Side-chain substitutions in a minibinder for a Segeticoccus rhizosphaerae transcriptional regulator

A surface that mixes hydrocarbon with polar groups poses a chemical problem: a binder must cover the nonpolar side chains without cutting the polar ones off from hydrogen-bonding partners. The site considered here, on a transcriptional regulator from Segeticoccus rhizosphaerae, was of this kind. It was largely helical and rich in leucine, with aromatic rings, arginines, a histidine and a glutamate alongside. All structures and binding outcomes described here were computed from models of the complex, not measured.

Target sequence, possibly a single domain of the protein: MSAATEGLDSLIHAPARLRIMVTLAGIGADNTLSFARLQQLLDLTAGNRITHLRKLDEGGYVEMAKSRRRGSTETSVHITSAGQAAFDRYRHTLTELLGEA

Starting minibinder, 87 residues: SNSSSARAKTLVAQFLQLFESETPEDVLEIIEDILIIKALDINSPEEEDRYNFLKDVADRFKTAVDAGDPAAARQVLEDAAAEAESQ

Structure prediction before any mutation:
């Protein structure tokens, strides 16, 4: 961890998790995406997709919910109020590092 | 040129300013974070052109940083500033 990135939220400062947060913050806390749609949008076909979502859920930044539809179970995800606030702080921190107030 | 070129020029200038106080590796991490944010927010051809330009700059910058050559890394950003102006 470098000095310049010490102020960046380590839960968000990982490429996969940042991409998830940008996407979910962009659609807002009142909207959800299915795992399938999120994976399609972010091209997260390999690696630890579920681990990243689990870490964000454990940190309180996203919530995952299951629903049943036509005999199948679908998992969806949305950003929480805490997650939105954390992402807003993350962007603000990046702006400060670039020399903006 | 138009607002797209001006915004790219502003970002490259900010990267150069950051380079004055941070390690090249830290600057690279920040550039990559910014590109991730911008990639998911492209809504116009102008934004796409700016993203592609910044992606190319980041790739060149990464190459110099990975080679352990901070003078080359700085030169990448200086060249990018000139390129953004000529677009």
């Amino acid at each position: 961890m470098s000095a310049a990135t010490e102020g960046l939220d380590s839960l968000i400062h990982a490429p996969a998790r940042l991409r998830i947060m940008v996407t979910l913050a962009g659609i807002g806390a009142d909207n959800t995406l299915s795992f399938a749609r999120l994976q399609q949008l972010l091209d997260l076909t390999a690696g630890n997709r579920i681990t990243h979502l689990r870490k964000l859920d454990e940190g309180g930044y996203v919530e995952m919910a299951k629903s049943r539809r036509r005999g199948s179970t679908e998992t969806s995800v949305h950003i929480t109020s805490a997650g939105q606030a954390a992402f807003d702080r993350y962007r603000h921190t990046l702006t400060e590092l670039l020399g903006e107030a | 040129s138009n607002s797209s070129s001006a915004r790219a020029k502003t970002l490259v200038a900010q990267f150069l300013q950051l380079f004055e106080s941070e390690t090249p590796e830290d600057v690279l991490e920040i550039i990559e974070d910014i590109l991730i944010i911008k990639a998911l927010d492209i809504n116009s051809p102008e934004e796409e052109d700016r993203y592609n330009f910044l992606k190319d700059v980041a790739d060149r910058f990464k190459t110099a940083v990975d080679a352990g050559d901070p003078a080359a890394a700085r030169q990448v950003l200086e060249d990018a500033a000139a390129e953004a102006e000529s677009q």

The starting design had no reliable modelled position on the target. Each mutant was made from, and compared with, the best design up to that point, called the reference. Substitutions always refer to the binder.

1. When I37L was introduced into helix 2, the predicted complex was about as tight as before. The substitution moved a methyl branch but kept the size and nonpolar character of the side chain. Neither version docked reliably, so no contacts could be compared, and the reference stood.

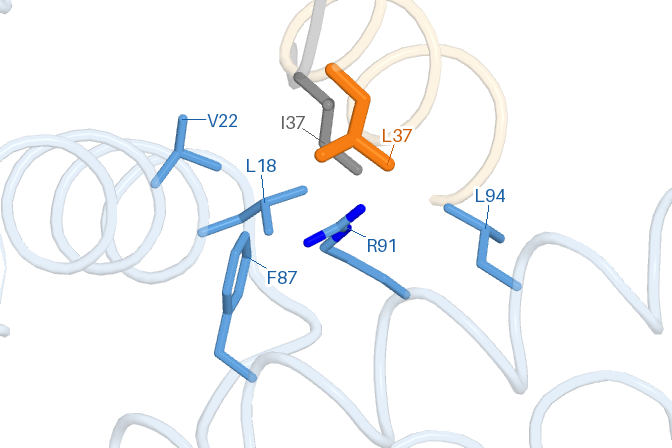
I37L near target L18, V22, F87, R91 and L94, with the old side chain gray, the new one orange and the target's residues blue. Each close-up shows one of several predicted models, with close polar atoms joined by dashes; the text counts only contacts that most of the models share.

2. The I36M mutant, also altered in helix 2, was predicted to bind about as tightly as the reference. Methionine offered a longer, more flexible nonpolar chain, but the binder still found no definite position. Isoleucine was retained.

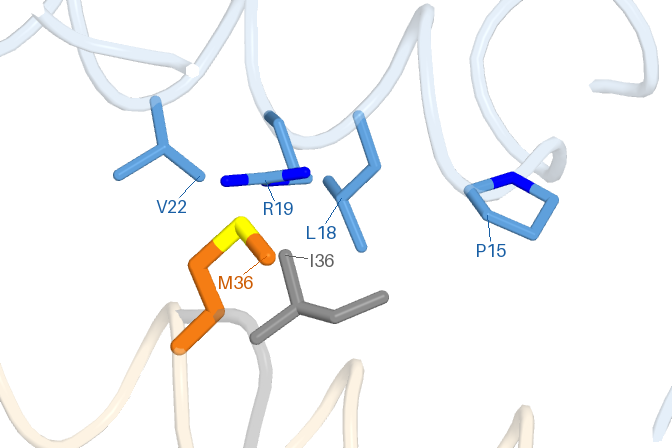
I36M with target P15, L18, R19 and V22.

3. Following I30K, the modelled complex was less stable. Placing a charge at a nonpolar position in helix 2 may have disturbed the binder's own packing or a potential binding face. With neither design reliably docked, contacts could not settle the matter, and the mutant was discarded.

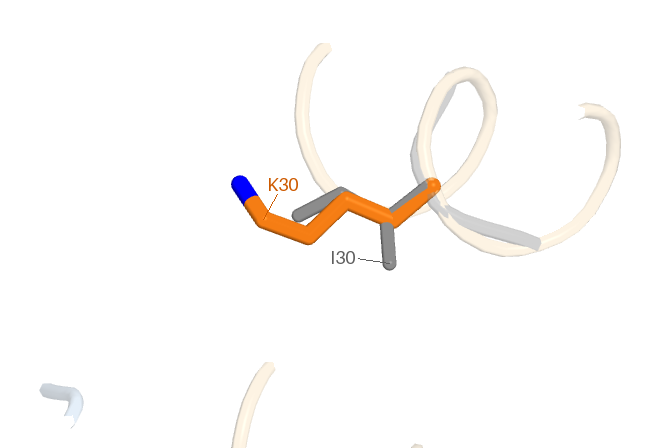
I30K, with the old binder laid onto the new pose and no target residue close enough to be drawn.

4. Versus the reference, Q14R was predicted to bind better. The binder now took up a definite position, in which R14 of helix 1 lay against target L98. Arginine carries its charge at the end of a hydrocarbon stem, which plausibly let it cover a leucine while keeping its tip hydrated. This mutant became the reference.

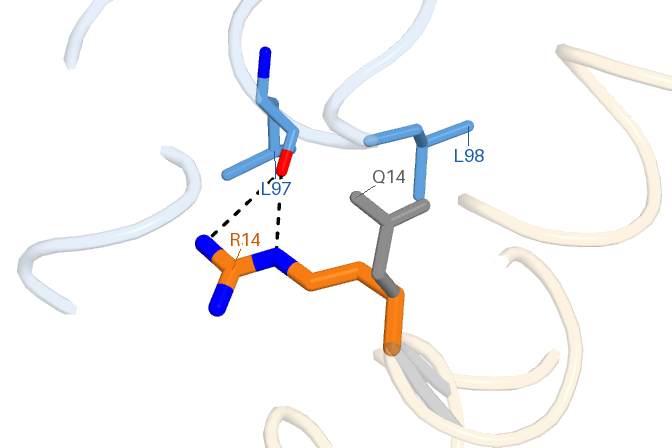
Q14R with target L97 and L98, the old binder laid onto the new pose.

5. Predicted affinity following L18I turned out lower. The binder's L18, in helix 1, had only grazed target A4, L97 and L98, yet the mutant no longer docked reliably. Such light contacts hardly explained the loss, although a branch closer to the backbone may have suited the helix less well. Leucine stayed.

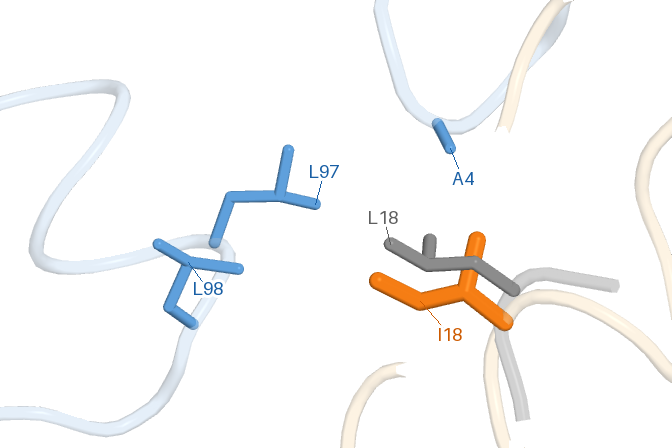
Binder L18I with target A4, L97 and L98.

6. When E29D, E32M and I36V were introduced together in helix 2, the modelled complex was weaker. Binder E29 had hydrogen-bonded to target H13, which the shorter aspartate merely brushed, and M32 lost the light contact that E32 had made with target P15. V36 still met target V22 but no longer L18 or R19, while binder I30 left target L97. Shorter side chains probably covered the site less well, but no single substitution could be blamed. None was kept.

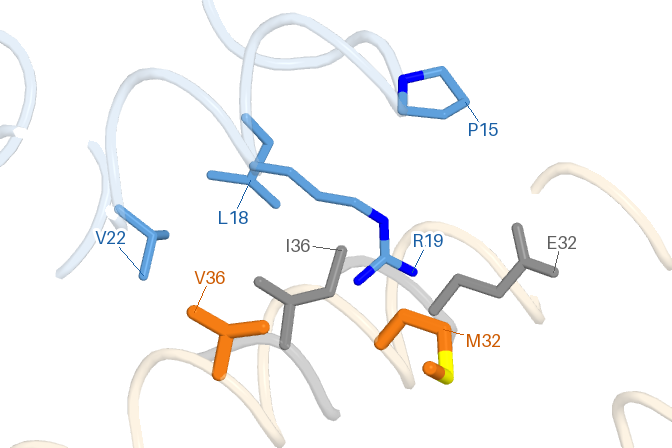
I36V and E32M with target P15, L18, R19 and V22.

7. The D33N mutant was predicted to bind far more tightly than the reference. In helix 2, D33 had hydrogen-bonded to target H13 and Y90 and rested on target L18. Asparagine preserved these interactions and added a hydrogen bond to the H13 backbone and packing on P15. Nearby, binder E29 gained target P15, I37 shifted from target Y90 to L18, and I30 lost target L97. The amide probably helped because it could donate a hydrogen bond, unlike a carboxylate, and cost less to bury beside nonpolar groups. This mutant became the reference.

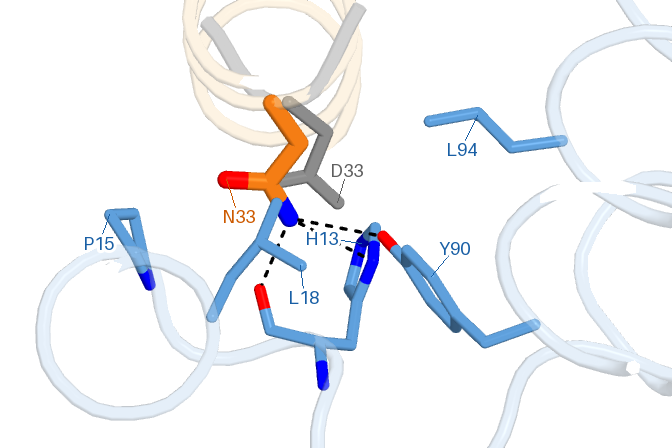
D33N with target H13, P15, L18, Y90 and L94.

8. Following N33Q, the predicted complex was less stable. Glutamine kept the hydrogen bond to target Y90 and packed on H13, A14, P15 and L18, but it exchanged the hydrogen bonds to H13 for one to the I12 backbone. A new salt bridge between binder D41 and target R91 did not compensate. The extra methylene apparently carried the amide past its best partners, and N33 was retained.

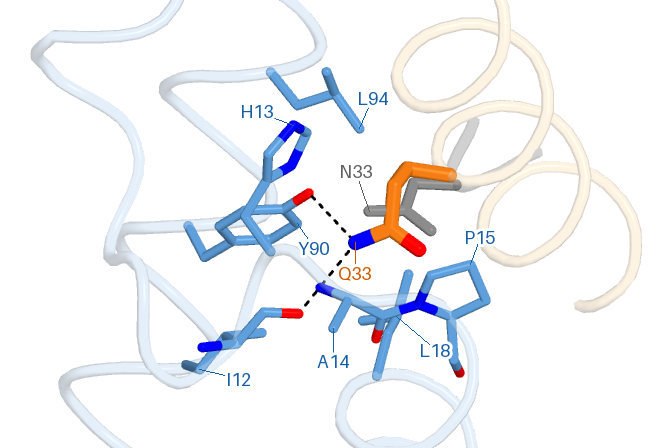
N33Q with target I12, H13, A14, P15, L18 and Y90.

9. Versus the reference, the combination of E22L, E29P and N33V was predicted to bind far worse, and it lost any definite position. Binder E22, in a loop, had hydrogen-bonded to target S2, and E29 had packed on target H13 and P15. Leucine and valine could not reproduce the side-chain hydrogen bonds of E22 and N33, and proline may have strained helix 2. These effects could not be separated, and all were discarded.

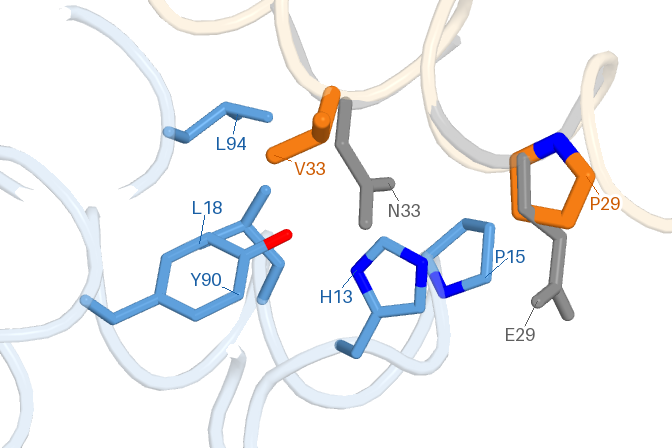
N33V and E29P with target H13, P15, L18 and Y90, the mutant laid onto the earlier design's pose.

10. Computed affinity following R7Y, F15L and E29D turned out lower. In helix 1, the salt bridge from R7 to target E100 gave way to a tyrosine hydrogen bond and packing, and binder L11 lost E100. L15 only skimmed target L98, where F15 had packed, and D29 similarly drew back from target H13 and P15. Contact had thinned along both helices, leaving the cause unresolved and the reference unchanged.

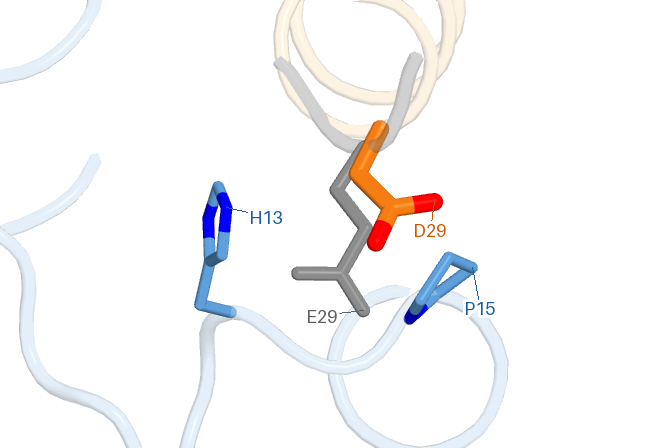
E29D with target H13 and P15.

11. When R14Y, N33H and I36F were introduced, the predicted complex was much weaker and had no reliable geometry. In the reference, R14 hydrogen-bonded to the backbone of target L97 and packed on L98, N33 bonded to target H13 and Y90, and I36 covered target P15, L18 and R19. Rigid rings at these positions may have crowded the interface, although their separate effects were unknown. The mutant was dropped.

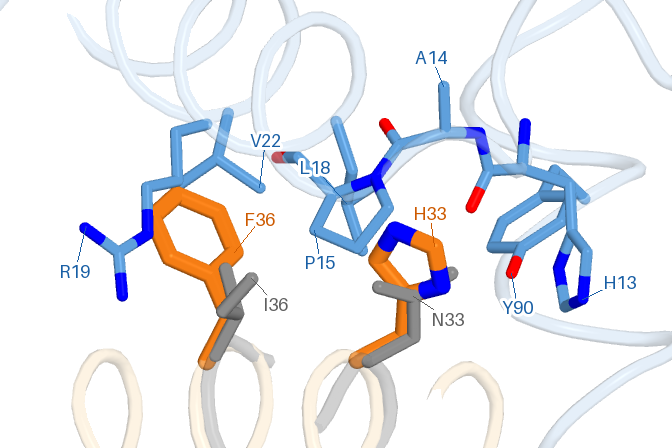
N33H and I36F with target H13, P15, L18, R19 and Y90, the mutant laid onto the earlier design's pose.

12. The mutant carrying R14E, N33F and I34V was predicted to bind far less tightly, with no dependable docking. It reversed the charge near target L97 and L98, removed the amide facing target H13 and Y90, and shortened a helix 2 side chain that had packed on target L94 and L98. Any of these could have contributed, and none was carried forward.

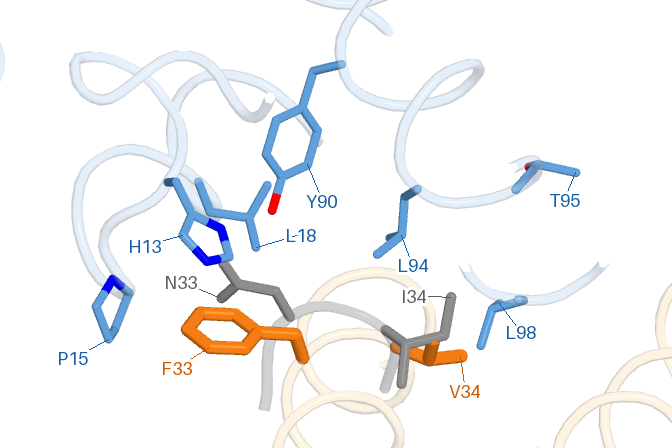
N33F and I34V with target H13, Y90, L94 and L98.

13. Following R14H, the modelled complex was about equally stable. Histidine hydrogen-bonded to the backbone of target L98 instead of L97, and packed on L98 and G99. Binder I37 gained target Y90, while N33 lost P15. A ring was therefore tolerated at position 14, perhaps because it still covered L98. R14 remained in the reference.

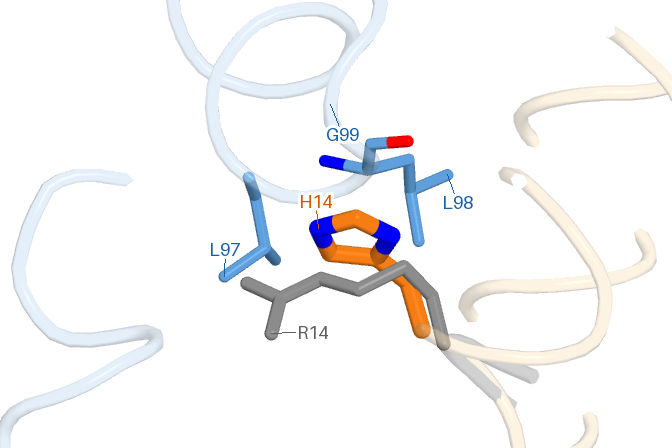
R14H with target L97, L98 and G99.

14. Versus the reference, F15L alone was predicted to bind about equally well. Leucine packed on target L98 as phenylalanine had, suggesting that aromaticity was unnecessary and that this substitution alone did not account for mutant 10. Binder R14 gained a hydrogen bond to the target E96 backbone and binder L18 packed on target L97, while L11 lost target E100 and N33 lost P15. F15 was kept.

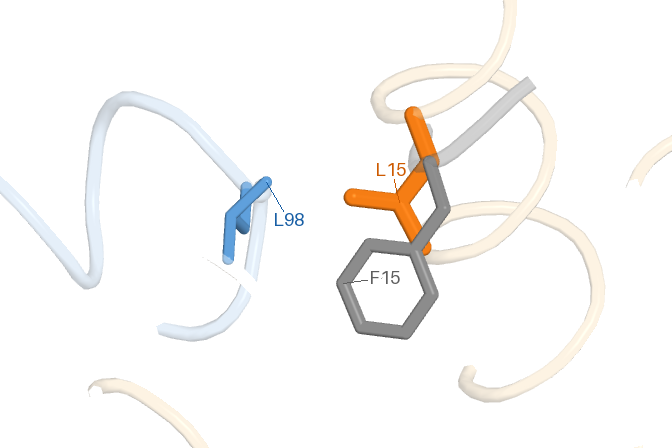
F15L with target L98.

15. Predicted affinity following I30V was essentially unchanged. Valine still reached target L98 from helix 2. Together with the earlier lysine mutant, this suggested that nonpolar character mattered more at position 30 than exact size. The reference kept isoleucine.

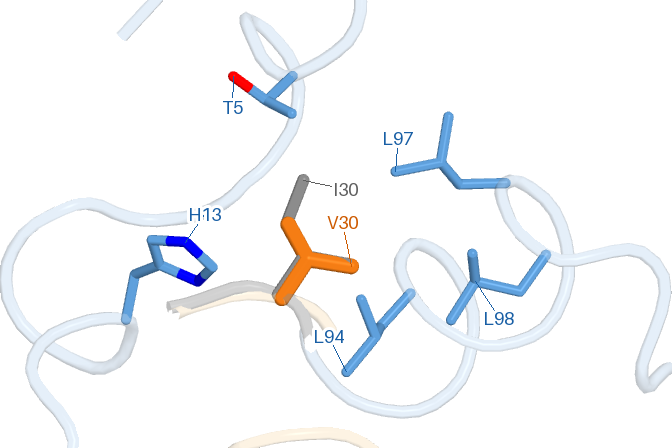
I30V with target T5, H13, L94, L97 and L98.

16. When R14K was introduced, the modelled complex was about as tight. Lysine packed on target L98 without the hydrogen bond to the L97 backbone, and binder R50 formed a salt bridge with target E100. Arginine, histidine and lysine all covered L98, so that packing seemed more important than a particular hydrogen bond, unless the new bridge masked a loss. The reference stood.

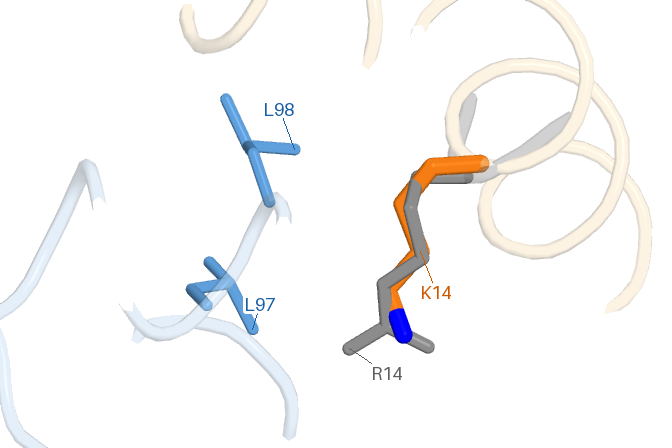
R14K with target L97 and L98.

17. The R7M mutant was predicted to bind about as tightly as the reference. Methionine gave up the salt bridge to target E100 and made only glancing contact, while binder D41 paired with target R91. The R7 bridge thus appeared dispensable or replaceable, as ion pairs exposed to water often are. R7 was retained.

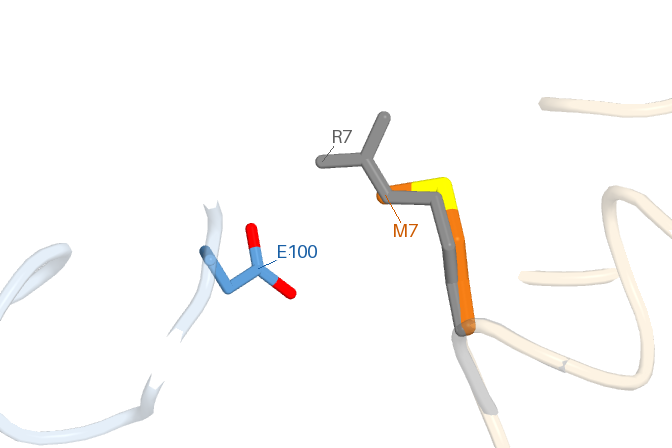
R7M with target E100.

18. Following N33Y, I34V and I36S, the predicted complex was far less stable and lacked a definite arrangement. A bulky phenol replaced the amide that had bonded to target H13 and Y90. Valine offered less hydrocarbon to target L94 and L98, and serine much less to target P15, L18 and R19. Crowding and lost packing may both have contributed, and the mutant was discarded.

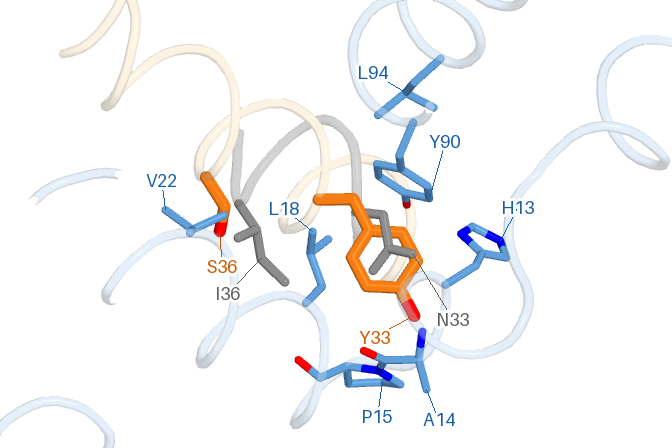
N33Y and I36S with target H13, P15, L18, V22 and Y90.

19. Versus the reference, the combination of E29L, I37L and L40A in helix 2 was predicted to bind better. L29 packed on target H13 and P15 as glutamate had, but without a charge to desolvate. L37 kept target L18 and R91 and added F87. A40 only brushed target V22, on which L40 had packed, and N33 lost target P15. Better nonpolar fit was a plausible explanation, but credit could not be assigned: I37L alone had been tested only in the undocked starting design, where it made little difference. This mutant became the reference.

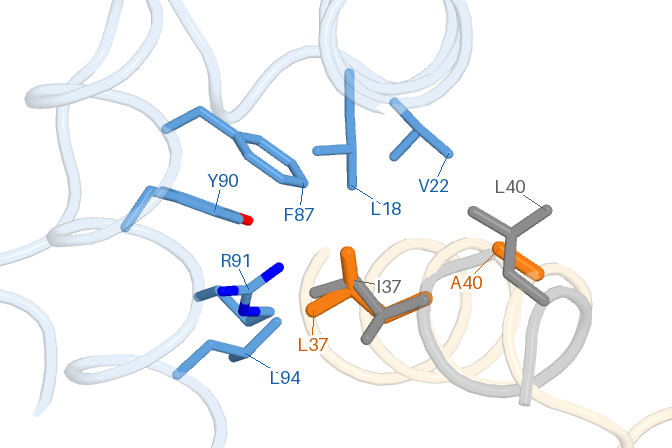
I37L and L40A with target L18, V22, F87, Y90, R91 and L94.

The best design overall carried Q14R, E29L, D33N, I37L and L40A. It was predicted to bind far better than the starting design, and its interface was modelled with confidence.

Final sequence: SNSSSARAKTLVARFLQLFESETPEDVLLIIENILILKAADINSPEEEDRYNFLKDVADRFKTAVDAGDPAAARQVLEDAAAEAESQ

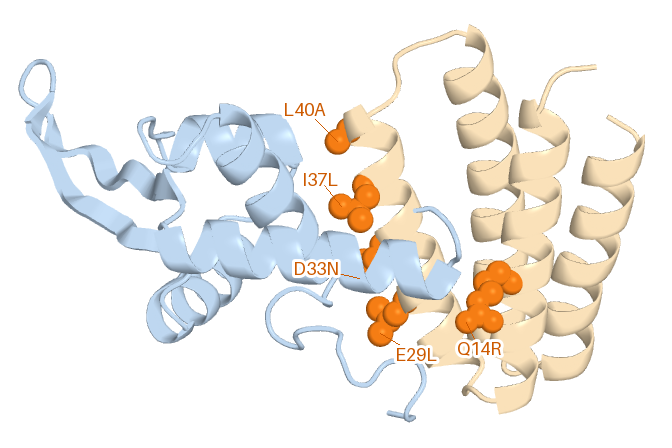
The whole final complex, with the target pale blue, the binder pale orange and the side chains that differ from the start shown as orange spheres.

For this target, the predictions favored a precisely placed neutral amide surrounded by nonpolar packing. Asparagine at binder position 33 bonded to target Y90 and to both the side chain and backbone of H13. It outperformed charged aspartate and longer glutamine, and every combination that put valine or a ring there lost reliable docking.

Around it, the favored design used aliphatic side chains: L29 on target H13 and P15, I36 on P15, L18 and R19, and L37 on L18, F87 and R91. Target L98 was enclosed by binder L11, R14, F15, I30 and I34, the last also covering target L94. Position 14 accepted arginine, histidine or lysine, position 15 phenylalanine or leucine, and position 30 isoleucine or valine. At the edges, binder E22 bonded to target S2 and K38 paired with target E100, although salt bridges came and went without reliably tracking predicted affinity.

The predictions argued against lysine at binder position 30, isoleucine at 18 and every replacement tried for N33. Aspartate at 29, valine at 34 and smaller or aromatic residues at 36 also appeared only in poorer mutants, but always with other substitutions, so the case against them was less certain.